Engineer: The target is a bacterial MoaD/ThiS family protein.

Target sequence: MQTLIKLKLFATLEKFSPEISDPYPVRSGATAGELIDQLNIPREQVKLIFINGVRSIFSSPLQEGDRVGLFPPVGGG

Starting minibinder: SKLRERFDDALARALAKIAGKSGGNPRIVSKAARLIDKIMAGKSSPKRIARDFLREFTPSDLSLIPPALVAHAKRVVARVLADPDLPDD

The predicted pose of the binder on its target:
Amino acid sequence: MQTLIKLKLFATLEKFSPEISDPYPVRSGATAGELIDQLNIPREQVKLIFINGVRSIFSSPLQEGDRVGLFPPVGGG
Amino acid sequence: SKLRERFDDALARALAKIAGKSGGNPRIVSKAARLIDKIMAGKSSPKRIARDFLREFTPSDLSLIPPALVAHAKRVVARVLADPDLPDD
Repeated sequence: MQTLIKLKLFATLEKFSPEISDPYPVRSGATAGELIDQLNIPREQVKLIFINGVRSIFSSPLQEGDRVGLFPPVGGG
Repeated sequence: SKLRERFDDALARALAKIAGKSGGNPRIVSKAARLIDKIMAGKSSPKRIARDFLREFTPSDLSLIPPALVAHAKRVVARVLADPDLPDD
């Protein structure tokens, strides 16, 4: 069973973008951290996670239709 | 369009820096996150988002954000508002 989200990767994370990011399937019950793992992004390269306009953490669960934005460390910009 | 996407990304990145560097202030983080969500939803023009930034971040709010990040966000906002080729809603 899969959950469909709307995914956007920002800045240097754009190189990890899947061919289709909206909709993007994840395992039902997946967390933001598991999404990041599925995208093959080293977790240390993700500084900020937003789910539906709420700053979230790696353990945050994902739900059907969530809008998920991932940002790298912000120090360079 | 590609131009719109570039400015959406620039606005979202500026807002993300604010959210990440505001010392966890929940008012500032919430305002930044809400505008990022509007960008991701795709229903507001970049110029609408830029005006929402100017309207929603009061001078009191801006005093709580590192000045360099405020200046950066304002430069992005100004570029968005000045560009004649970007859509407006």

Analyst: All structures and binding effects here are computed predictions, not measurements.

Engineer: What does A33L do to the binder?

Analyst: It is expected to reduce affinity. Ala33, in binder helix 2, rests against the target's Phe50 and Gly53. With leucine, the binder docks differently and this residue meets the target's Val74 instead, suggesting that the original site lacks room for it.

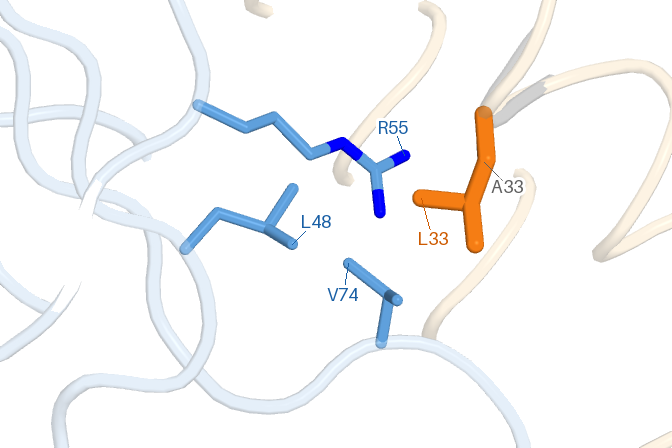
A33L near target Leu48, Arg55 and Val74, with the old binder overlaid on the new pose (old side chain gray, new orange, target residues blue). Here and below, any dashes link polar atoms that lie close in one sampled model; the text counts only contacts that most of the models share.

Engineer: What about D37T?

Analyst: Expected affinity falls sharply. Asp37, also in helix 2, touches the target's Asn52 and Gly53, hydrogen-bonds to the Gly53 backbone and forms a salt bridge with Arg67. The mutant cannot be placed reliably, perhaps because neutral threonine cannot replace those carboxylate interactions.

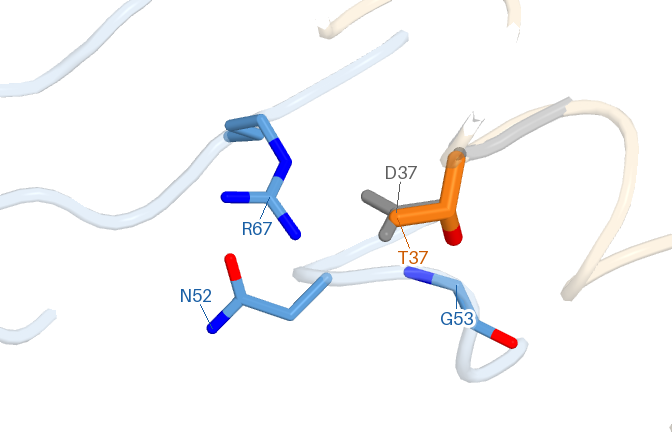
D37T overlaid on the earlier design's pose, beside target Asn52, Gly53 and Arg67.

Engineer: And M40A?

Analyst: This is expected to reduce affinity greatly. The binder's Met40 lies across target strand residues Arg67, Val68 and Gly69 and makes a backbone hydrogen bond with Lys6. No dependable binding mode emerges with alanine, which is probably too short to cover that surface.

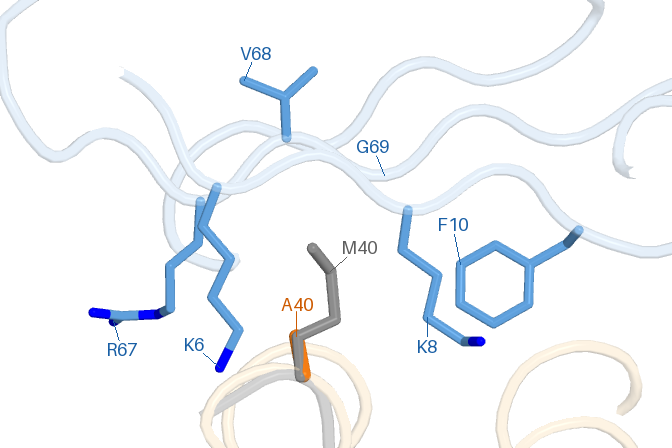
M40A overlaid on the earlier design's pose, near target Lys6, Arg67, Val68 and Gly69.

Engineer: How does A19S fare?

Analyst: Predicted affinity is about the same. In binder helix 1, serine keeps the backbone hydrogen bond to the target's Arg55 and adds another hydrogen bond to it, but gives up alanine's contact with Phe50. The gain and loss may cancel.

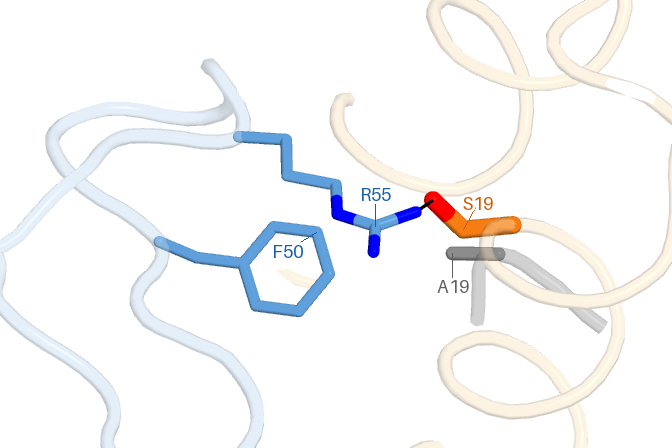
A19S beside target Phe50 and Arg55.

Engineer: What happens with M40W?

Analyst: A large reduction in affinity is expected, so the starting sequence remains the best design so far. Where methionine fits along the target strand from Arg67 to Gly69, tryptophan yields no trustworthy placement. Its rigid rings may be too bulky there.

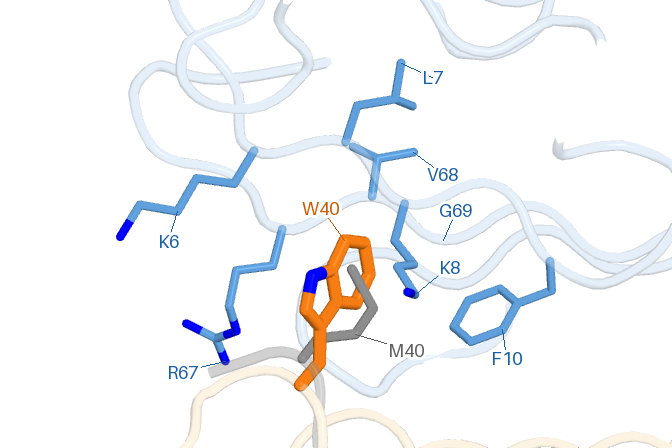
M40W near target Lys6, Lys8, Arg67, Val68 and Gly69.

Engineer: What about A33G?

Analyst: It is expected to enhance affinity greatly, making this the best design so far. Glycine only grazes the target's Phe50 and Gly53, where alanine rested, while the binder's Ala41 gains contact with target Arg67. Removing the methyl group may let helix 2 settle closer, which would also fit leucine's poor showing.

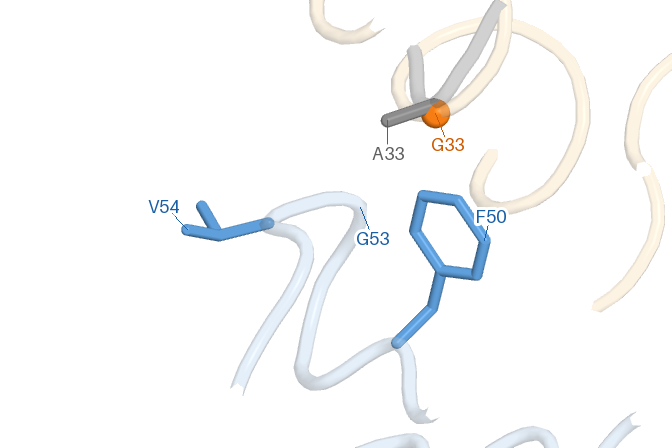
A33G beside target Phe50, Gly53 and Val54.

Engineer: With A33G carried forward, what does I36L do?

Analyst: Predicted affinity drops steeply. The binder's Ile36 touches both Phe50 and Phe71 on the target, whereas leucine keeps only Phe71. The two side chains are equal in size, so the position of the branch seems to matter.

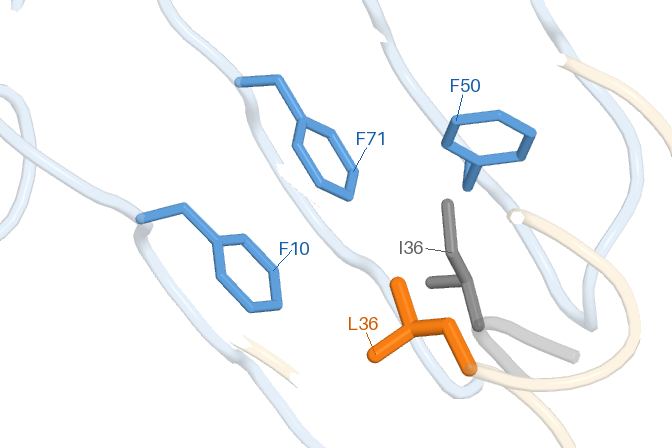
I36L among target Phe10, Phe50 and Phe71.

Engineer: And K17A?

Analyst: This mutation is expected to enhance affinity, and it joins A33G in the best design so far. Both lysine and alanine at this helix 1 position touch the target's Val74, so the contacts don't explain the gain. Alanine may help by favoring the helix or removing a charge beside a nonpolar residue.

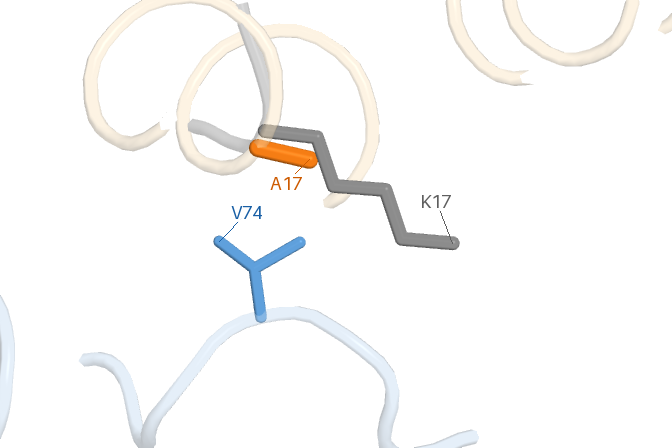
K17A beside target Val74.

Engineer: On that double mutant, what does L69T do?

Analyst: Expected affinity is essentially unchanged, so leucine stays. Position 69 is in binder helix 5, and neither side chain makes lasting contact with the target.

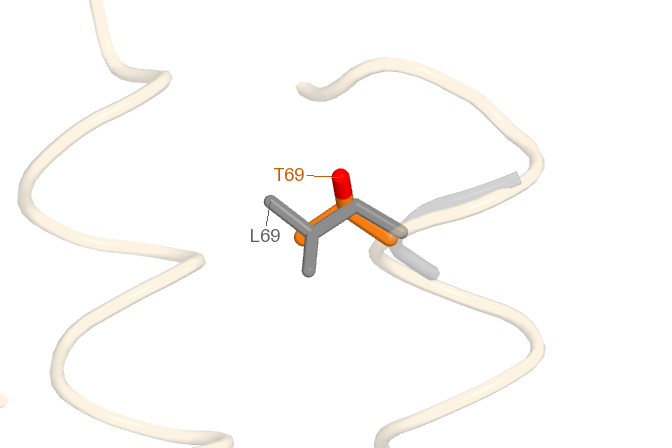
L69T, with no target residue near enough to be drawn.

Engineer: How about D37G?

Analyst: It is expected to reduce affinity substantially. Glycine loses the salt bridge to the target's Arg67 and the contact with Asn52, and merely brushes Gly53 and Arg67. The binder's Arg13 also leaves target Phe10. As with threonine, the missing carboxylate is a likely cause.

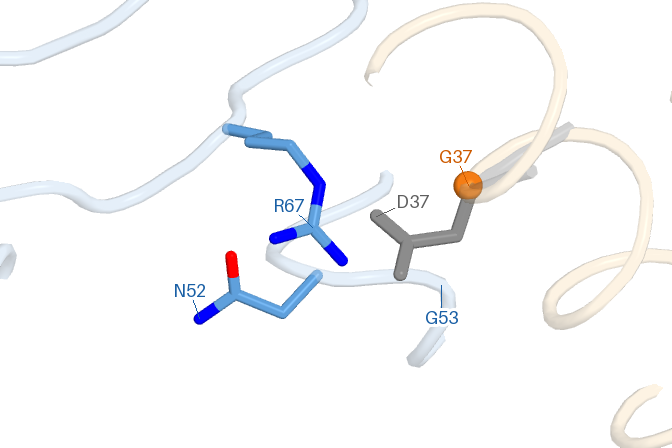
D37G beside target Asn52, Gly53 and Arg67.

Engineer: What does M40W do in this background?

Analyst: Again, predicted affinity is far lower. Tryptophan touches the target's Lys6, Leu7, Lys8 and Arg67, but loses Val68, Gly69 and the backbone hydrogen bond to Lys6. Binder residues Ala12, Arg13 and Ala41 also part from target Phe71, Phe10 and Arg67, respectively, as though the large rings wedge the surfaces apart.

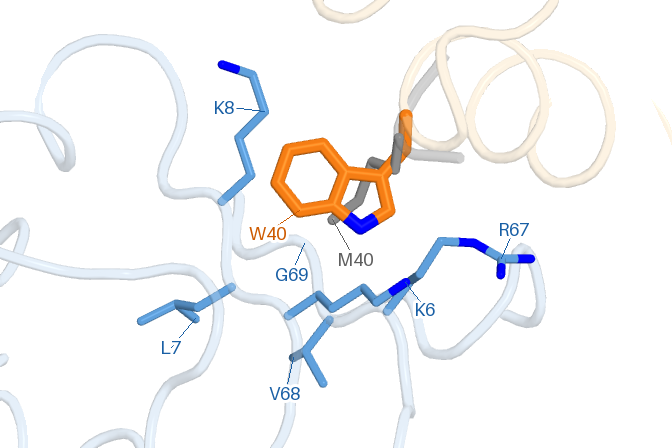
M40W near target Lys6, Leu7, Lys8, Arg67, Val68 and Gly69.

Engineer: And R13S?

Analyst: Little change in affinity is expected, and the mutation is not kept. Arg13, in binder helix 1, leans on the target's Phe10 and Ala11, while serine only skims those residues and Phe71. Arginine's contacts appear to contribute little.

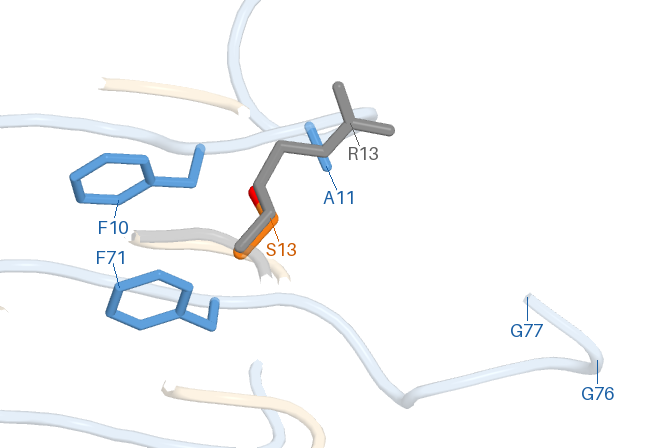
R13S near target Phe10, Ala11 and Phe71.

Engineer: What comes of D37L?

Analyst: The mutant is expected to have much lower affinity. Leucine still touches the target's Asn52, Gly53 and Arg67, but cannot form the salt bridge. Elsewhere, the binder loses Asp9's salt bridge to Lys8, Arg13's contact with Phe10 and Met40's backbone hydrogen bond to Lys6. Filling the space apparently cannot substitute for the charge.

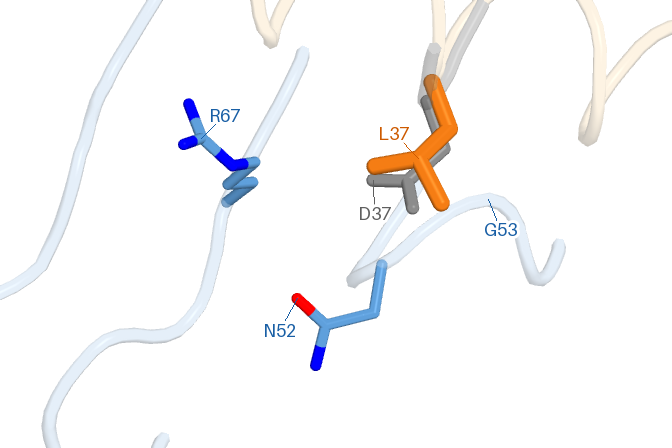
D37L beside target Asn52, Gly53 and Arg67.

Engineer: How does I36L fare with K17A present?

Analyst: It is still expected to reduce affinity greatly. This time leucine reaches both Phe50 and Phe71 on the target, as isoleucine does, but the binder's Ala12 loses Phe71 and its Arg13 loses Phe10. Accommodating leucine's shape may come at the expense of helix 1.

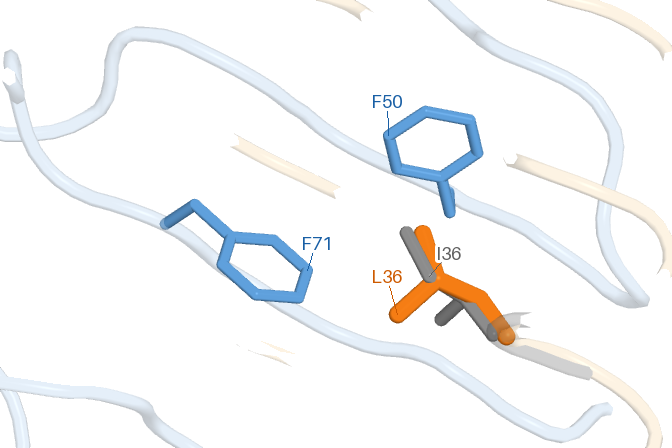
I36L beside target Phe50 and Phe71.

Engineer: What about R13F?

Analyst: Predicted affinity holds roughly steady, so arginine stays. Phenylalanine keeps contact with the target's Ala11 and trades Phe10 for Pro72. Together with serine, this suggests a tolerant position.

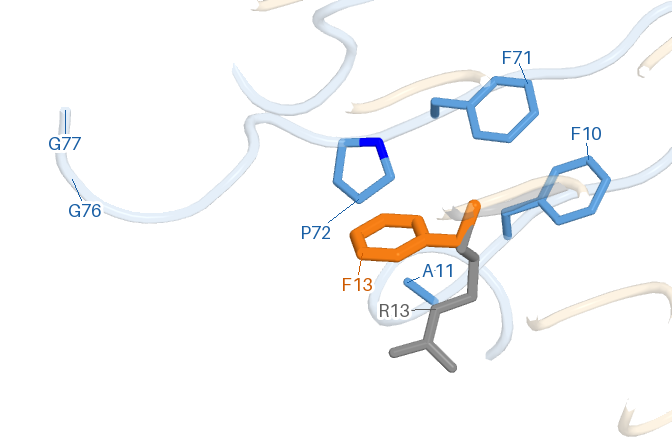
R13F near target Phe10, Ala11, Phe71 and Pro72.

Engineer: And A17P?

Analyst: That is expected to reduce affinity, so Ala17 is retained. Proline leaves the target's Val74 and scarcely reaches Leu48. Binder Ala19 and Met40 gain contacts with target Phe50 and Phe10, respectively, and binder Gly20 gains a backbone hydrogen bond to Arg55. However, the binder's Val29 loses Arg55 and its Ile36 loses Phe71. Proline may distort helix 1 and shift the interface.

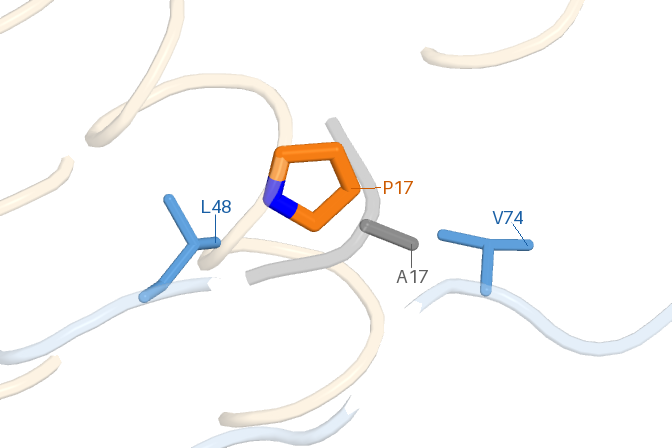
A17P near target Leu48 and Val74.

Engineer: What does A16L do?

Analyst: A large loss of affinity is expected. The binder's Ala16 sits against target Phe71, and with leucine the complex has no reliable arrangement. There is probably room for only a small side chain against that ring.

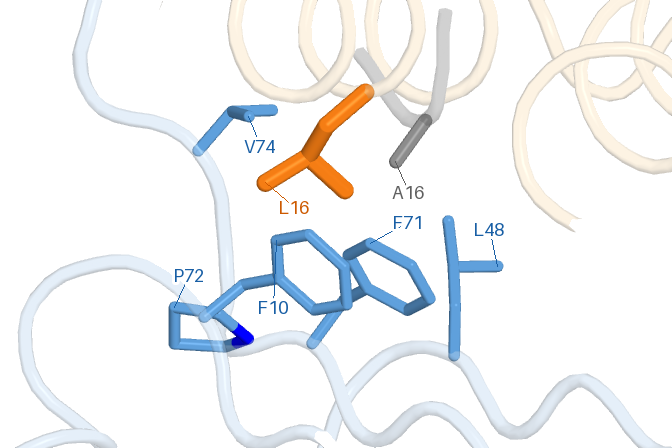
A16L near target Phe10, Leu48, Phe71, Pro72 and Val74.

Engineer: Which design is best overall?

Analyst: The one carrying A33G and K17A. Its expected affinity is far above that of the start, and its interface is predicted with confidence.

Final sequence: SKLRERFDDALARALAAIAGKSGGNPRIVSKAGRLIDKIMAGKSSPKRIARDFLREFTPSDLSLIPPALVAHAKRVVARVLADPDLPDD

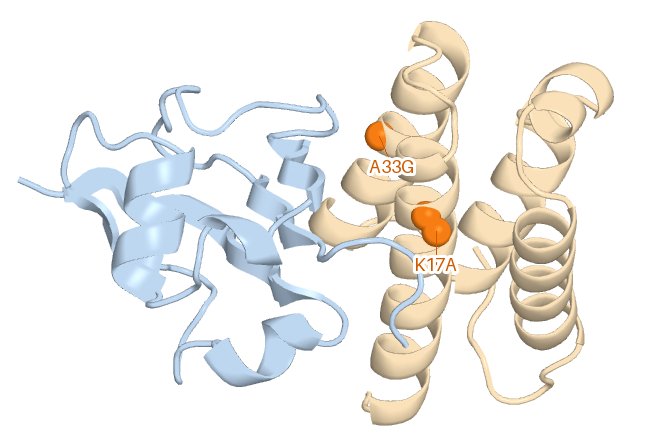
The final complex, with the target pale blue, the binder pale orange and the changes A33G and K17A as orange spheres.

Engineer: What does this target want from a binder?

Analyst: The predictions favor helices 1 and 2 fitting closely over the target's Phe10, Phe50 and Phe71 and the neighboring strand surface. Three binder residues appear to carry the interface: beta-branched Ile36 against Phe50 and Phe71, negatively charged Asp37 paired with Arg67, and long, flexible Met40 along the target strand from Arg67 to Gly69. The binder's Glu5 and Asp9 also form modelled salt bridges with target Lys8, though no mutant tests them directly.

Around that core, the predictions favor small binder residues: glycine at 33 and alanine at 16 and 17. Positions 13, 19 and 69 tolerate the substitutions tried. The changes predicted to be worth avoiding are bulk at 16 or 33, proline at 17, leucine at 36, loss of the carboxylate at 37, and a much smaller or bulkier side chain at 40.